# Shaping a nanobody against a bacterial DUF1499 protein

The target is a bacterial protein containing a DUF1499 domain. The site of interest spans one face of a helix, the neighbouring strands and their loops, where charged and hydrophobic side chains lie close together.

Target sequence: MFNFSGTRPTNLGVKDGKLTACPGTPNCVNSQSSNNQFKIDPLPAVAISTLRKVIESMERTTIIEATDNYLYAEFKTPLMGYVDDVEFYLDPNENVLHVRSASRLGKSDLGLNRKRVEQIRAKLK

Starting nanobody: EVKLVESGGGLVQPGGSLRLSCAASGFTFSQVSMAWYRQTPGKQRDLVADIYISGNTFYGDSVKGRFTISRDNTKNTVYLQMNSLKPEDTAVYYCTAPSSYFSGGGGRGPSWGQGTQVTVSS

The predicted pose of the binder on its target:
């Protein structure tokens, strides 16, 4: 199988209140990470329905899964068509929207995953 | 090539029920998430319900607890059971599939059916 979209990961989702840890390559951010390389501030707590509208307004997105406290979307890059896997978890205990944004393929994202999360933060407020 | 055909709409009194169907062809149905949206004249299409490949579902806020989306992969059909209908549910209901499933992530817009009218009026 030779395509730039790669294979959708099977290890995503929320387990014990946590999104999957970043895999060590510098193409991932995670608001629940204690490692400064991957850490990003969580997003404001909003209903998943509100978040869904923001995601649907952004180019080259596909929502793969959504529940009342979780949303998973693919973001496709404009030139090469690489896919970033972006997950959101609405944490009822902390009243924040946790986020993980990671490139499916490659070793570096040139800051794209962090930039994407900040674009989404801006659209939420 | 992709074809989505909605049916089951009609006129119903407030508090009544309807079941919509959407027959799908031209793609591997079991590998695609499906959704219902609705639109009233002069307004944007609003999400009614999604059903994902996982079988999980997501509902628009205004229909939670009243509407149920389901699918039958052996018949390539998605359904919307609408209970406790209200006048504000009056709309054209569209079956849709996200565009990324059809062309290897090629980025066309969602595929839509022609819609089926639901009118809730006394």

All structures and changes in binding described here are predicted, not measured. Residues are numbered sequentially along each chain, without an antibody numbering scheme. Each candidate is made from, and compared with, the current lead, which is initially the starting nanobody.

## The aromatic residues of CDR2

What does Phe58→His do to a CDR2 ring that rests against target Ile48, Ser49, Arg52, Ala66 and Thr67? It is predicted to impair binding severely. No reliable bound arrangement emerges, but a smaller, polar ring plausibly suits this partly hydrophobic patch less well.

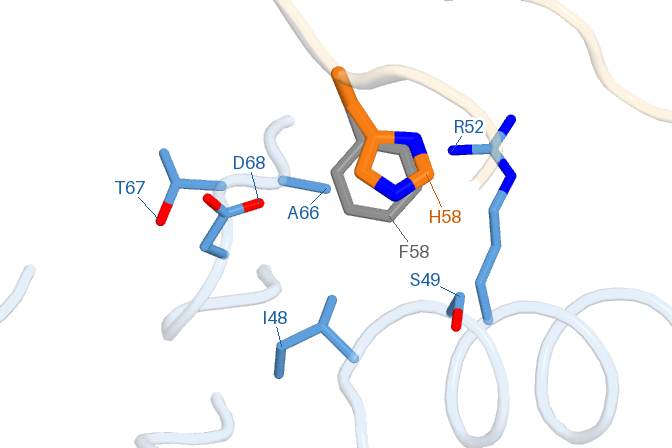
Phe58→His, overlaid on the earlier pose near target Ile48, Arg52 and Ala66, with the old side chain gray, the new one orange and target residues blue. Each close-up shows one of several predicted models, with close polar atoms joined by dashes; a bond that most other predictions lack is treated as absent in the text.

Nanobody Tyr52 lies along target Ile63, Ile64, Glu65 and Ala66 and hydrogen-bonds to the target's Arg52. How does Tyr52→His fare? It is predicted to be very damaging, and the nanobody's placement becomes uncertain. Histidine probably offers the strand too little nonpolar surface.

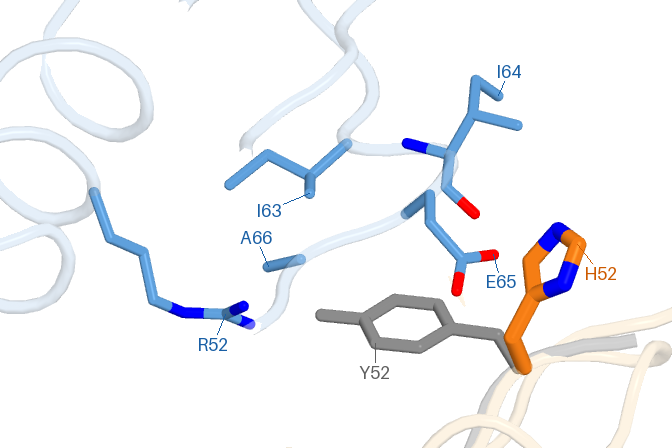
Tyr52→His, overlaid on the earlier pose beside target Arg52 and Ile63 to Ala66.

## Along the target's strand

In CDR3, Tyr101 only grazes target Arg8, Thr62, Ile63 and Ile64. What follows from Tyr101→Gly? The substitution is predicted to be harmless but brings no gain, so it is not kept. Glycine makes no lasting contact, and nanobody Ser100 loses its hydrogen bond to target Thr62, suggesting that neither the ring nor that bond contributes much.

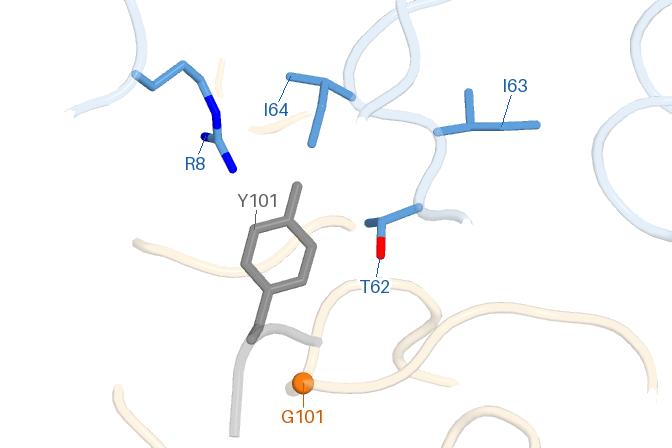
Tyr101→Gly with target Arg8, Thr62, Ile63 and Ile64.

Ser33 in CDR1 brushes target Ile64, while Ser54 and Asn56 in CDR2 hydrogen-bond to target Glu65. What happens with Ser33→Met, Ser54→Arg and Asn56→His together? The modelled interface deteriorates, leaving no dependable picture of the new contacts. Larger residues may disturb the bonds to Glu65, though no single substitution can be blamed.

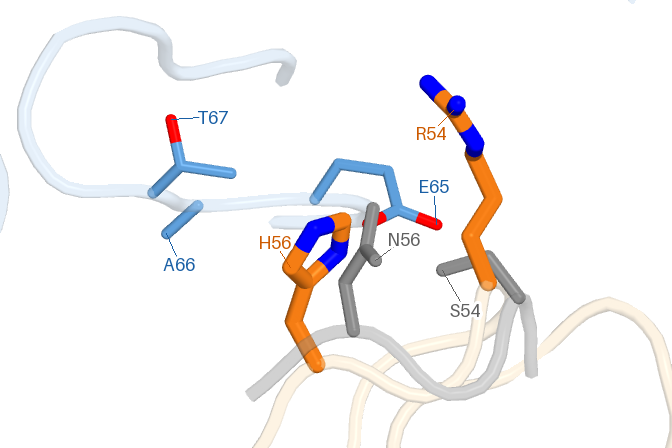
Asn56→His and Ser54→Arg near target Glu65, Ala66 and Thr67.

Nanobody Phe58 bridges the target's helix and the end of its strand. Can Phe58→Ile do the same job? The swap is predicted to be very harmful, and no convincing complex forms. Hydrophobicity alone seems insufficient, since isoleucine lacks the ring's reach and flat face.

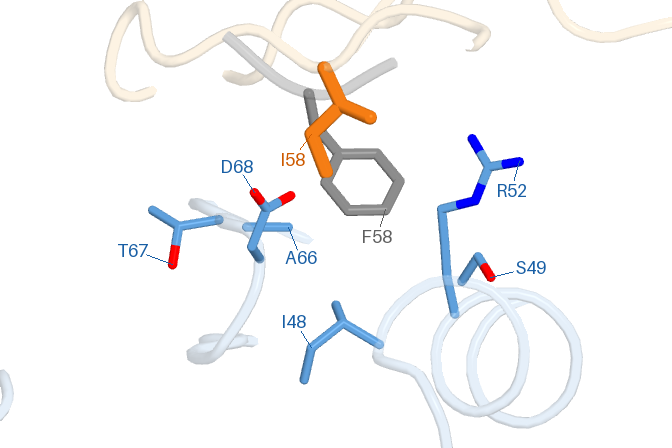
Phe58→Ile among target Ile48, Ser49, Arg52, Ala66 and Thr67.

## CDR2 and the CDR3 loop

Nanobody Tyr52 bonds to target Arg52, whereas Gly107 and Pro110 in CDR3 have no regular partners. What comes of Tyr52→Phe, Gly107→His and Pro110→Arg? The combination is predicted to improve binding and becomes the current lead.

Phe52 gives up the hydrogen bond but still covers the strand, and His107 meets target Arg60. Arg110 sits near target Arg52, a potentially repulsive pairing. The added packing may outweigh these costs, but the contributions cannot be separated.

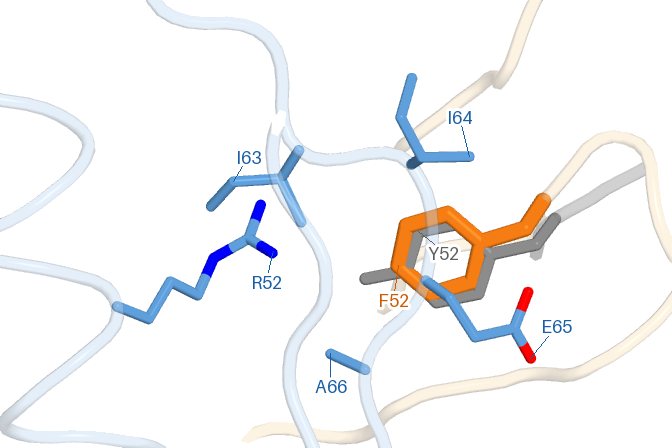
Tyr52→Phe beside target Arg52 and Ile63 to Ala66.

The nanobody now has Phe52 on the strand, Tyr101 skimming target Arg8 and Ile64, and His107 against target Arg60. How do Phe52→Leu, Tyr101→Gly and His107→Tyr affect it? The modelled interface deteriorates sharply, and the binding geometry is unresolved. Because Tyr101→Gly is tolerated in the starting design, suspicion falls on the other two substitutions.

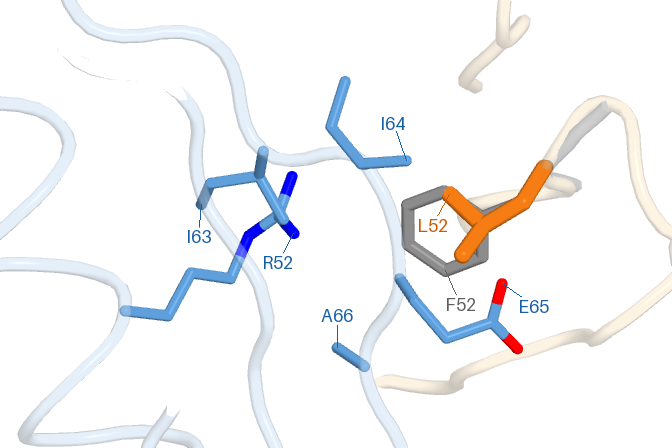
Phe52→Leu, overlaid on the earlier pose near target Arg52 and Ile63 to Ala66.

What about Ser100→Gly, His107→Ser and Arg108→Gly? The old side chains respectively hydrogen-bond to target Thr62, lean on Arg60, and lightly touch Glu56 and Ser57. This candidate is predicted to be tolerated, with binding about unchanged, and the current lead stays. Gly100 loses contact, Ser107 grazes target Arg60, and Gly108 grazes Arg60 and Thr61. The removed contacts may be worth little, or losses and gains may cancel.

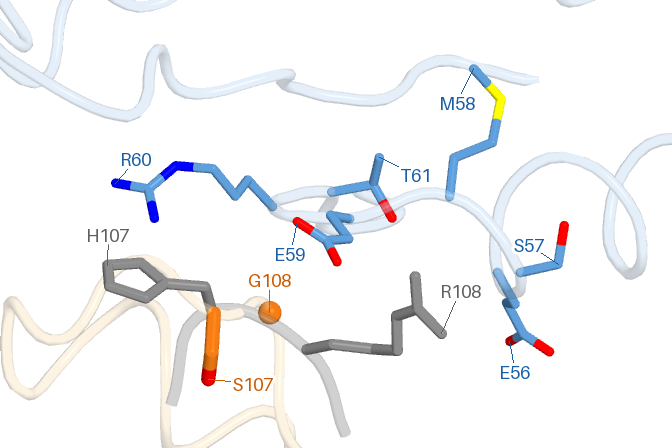
Arg108→Gly and His107→Ser beside the target stretch from Glu56 to Thr61.

Nanobody Asp50 forms a salt bridge with target Arg52, while Ser100 bonds to target Thr62 and Arg108 skims the helix. What is the effect of Asp50→Glu, Ser100→Val and Arg108→Leu? Together they are predicted to be advantageous, and all three carry forward.

Glu50 keeps the salt bridge, Val100 nestles against Thr62, and Leu108 finds no stable partner. Glutamate's longer reach or valine's fit against the threonine could explain the gain, but neither is tested alone.

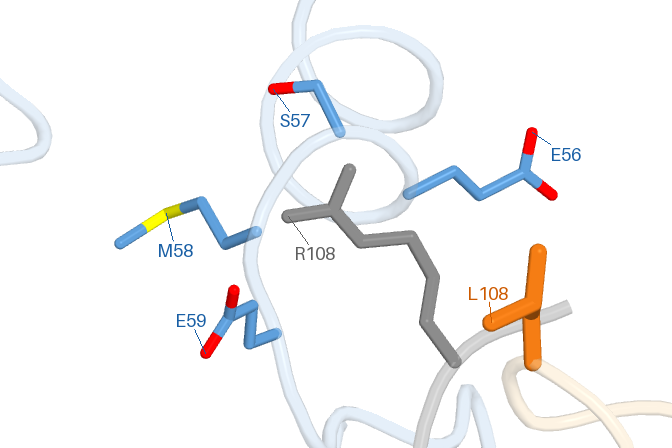
Arg108→Leu near target Glu56, Ser57, Met58 and Glu59.

Nanobody Phe52 and Phe58 cover the strand and adjoining helix, with Tyr101 at the fringe by target Arg8 and Ile64. Where do Phe52→Leu, Phe58→Leu and Tyr101→Met take the design? They are predicted to impair binding greatly, and the nanobody cannot be placed with confidence. Losing both CDR2 rings is the likeliest cause.

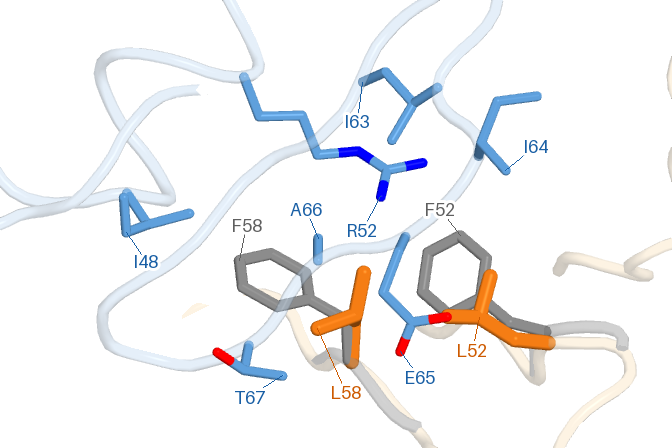
Phe58→Leu and Phe52→Leu, overlaid on the earlier pose near target Ile48, Arg52 and Ile63 to Thr67.

## Around target Thr61, Thr62 and Ile63

Nanobody Leu108 has no consistent contact with the target. Does Leu108→Gly make a difference? The modelled interface improves greatly, and this candidate becomes the current lead.

Gly108 forms a backbone-to-backbone hydrogen bond with target Thr61, and neighbouring His107 gains packing against target Arg60, Thr61 and Thr62. Glycine permits backbone angles that other residues disfavor, which probably lets the loop settle against the strand. The earlier candidate with Gly108 shows no such gain, perhaps because it lacks His107 and Val100.

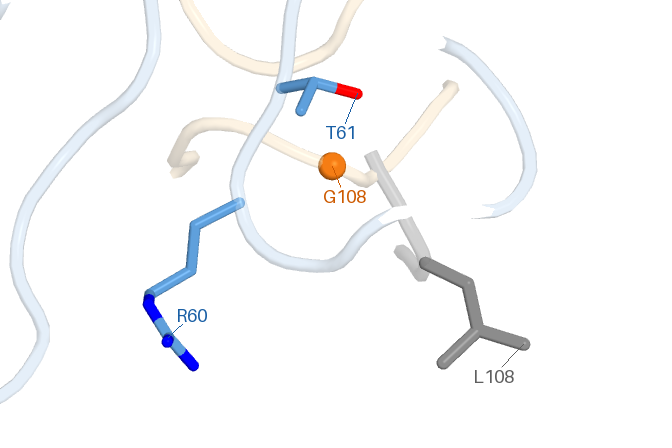
Leu108→Gly beside target Arg60 and Thr61, with the old nanobody overlaid on the new pose.

Nanobody Val100 sits against target Thr62. How does Val100→Lys compare? It is predicted to be highly damaging. Lysine holds no steady contact, and although nanobody Arg110 is no longer close to target Arg52, that does not compensate. A long, charged chain seems a poor replacement for compact packing.

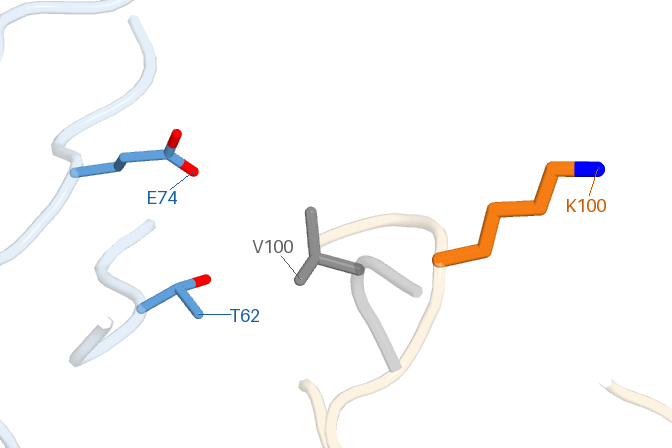
Val100→Lys with target Thr62 and Glu74.

What does Phe52→Leu do on its own, where the nanobody's ring covers target Ile63 through Ala66? It is predicted to be very harmful and yields no trustworthy pose. Taken with the histidine result, this suggests that the strand needs a broad, largely nonpolar ring.

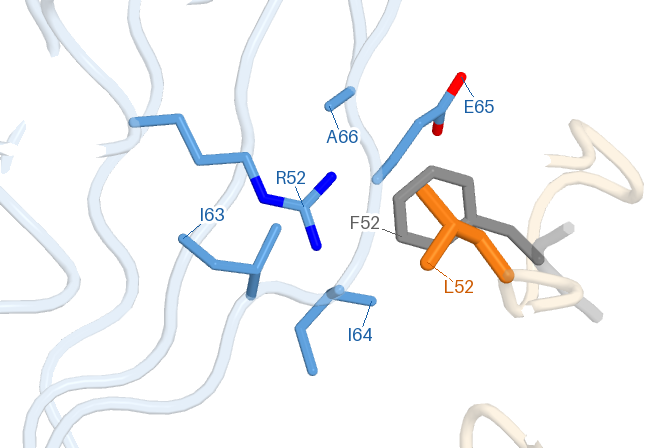
Phe52→Leu beside target Arg52 and Ile63 to Ala66.

Back at the contact with target Thr62, what does Val100→Leu bring? It is predicted to impair binding. Leucine is hydrophobic too, yet it fails to maintain the contact, so valine's short, branched shape probably matters.

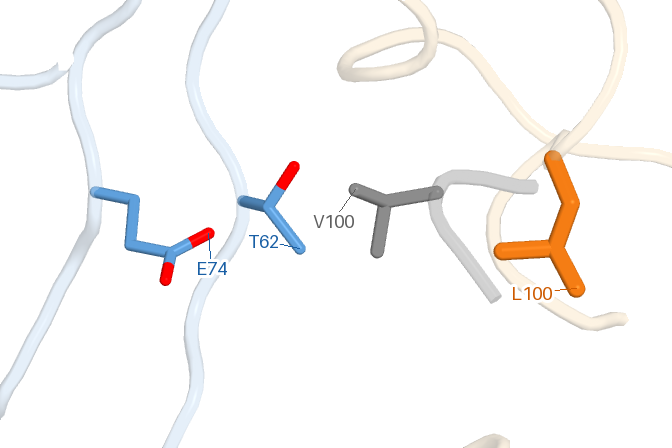
Val100→Leu with target Thr62 and Glu74.

## Across the strands and helix

Nanobody Phe52 lies on the strand and Ser54 bonds to target Glu65. His107 now touches target Arg60, Thr61, Thr62 and Lys76 and both packs against and hydrogen-bonds to Glu74. What results from Phe52→Tyr, Ser54→Arg and His107→Leu? The modelled interface deteriorates badly.

Tyr52 regains its bond to target Arg52 but loses Ile63, while Arg54 and Leu107 make no sustained contacts. Since tyrosine supports the starting interface, the losses at 54 and 107 are the more plausible causes.

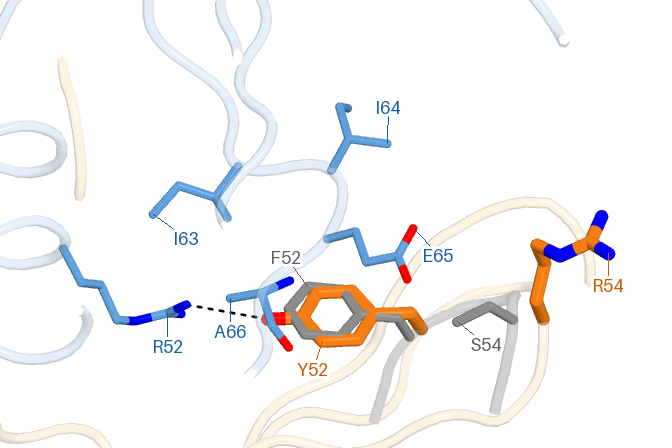
Phe52→Tyr and Ser54→Arg near target Arg52 and Ile63 to Ala66.

What happens with Phe58→Arg, where the nanobody's ring lies among target Ile48, Ser49, Arg52, Ala66 and Thr67? It is predicted to be severely damaging. No credible bound structure is available, but arginine would presumably bring positive charge beside target Arg52 while sacrificing nonpolar packing.

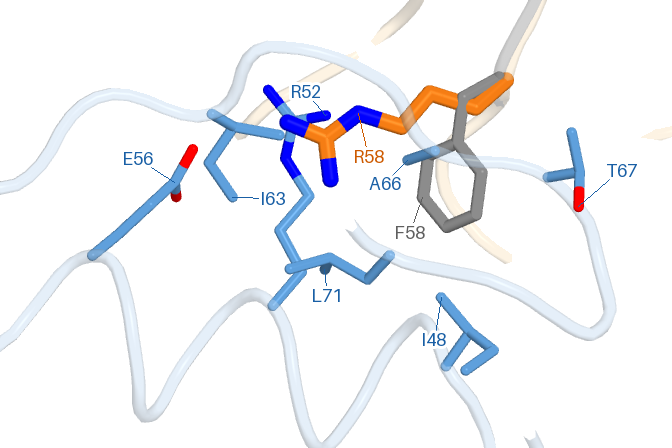
Phe58→Arg, overlaid on the earlier pose near target Ile48, Arg52, Ala66 and Thr67.

## What this surface wants from a binder

The best design overall is the Leu108→Gly candidate, predicted to bind far better than the starting nanobody. Relative to the start, it carries Asp50→Glu, Tyr52→Phe, Ser100→Val, Gly107→His, Arg108→Gly and Pro110→Arg.

Final sequence: EVKLVESGGGLVQPGGSLRLSCAASGFTFSQVSMAWYRQTPGKQRDLVAEIFISGNTFYGDSVKGRFTISRDNTKNTVYLQMNSLKPEDTAVYYCTAPSVYFSGGGHGGRSWGQGTQVTVSS

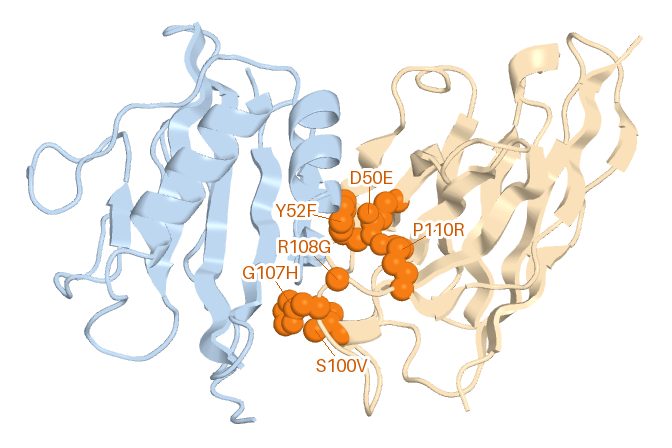
The final complex, with the target pale blue, the nanobody pale orange and side chains that differ from the start as orange spheres.

The predictions favor two aromatic anchors in CDR2: Phe52 along target Ile63 to Ala66, where tyrosine also fits, and Phe58 between helix and strand. Polar contacts surround them, with an acidic residue at 50 pairing with target Arg52, and small Ser54 and Asn56 bonding to target Glu65. The framework adds Tyr37 against target Arg52 and Glu56, Asp61 against Ser49, and Lys64 against Asp68, though no candidate tests these contacts.

In CDR3, the predictions favor compact Val100 on target Thr62, His107 reaching across to target Glu74, and Gly108 bringing the backbone up to target Thr61. They disfavor histidine or leucine at 52, histidine, isoleucine or arginine at 58, longer side chains at 100, and leucine in place of glycine at 108.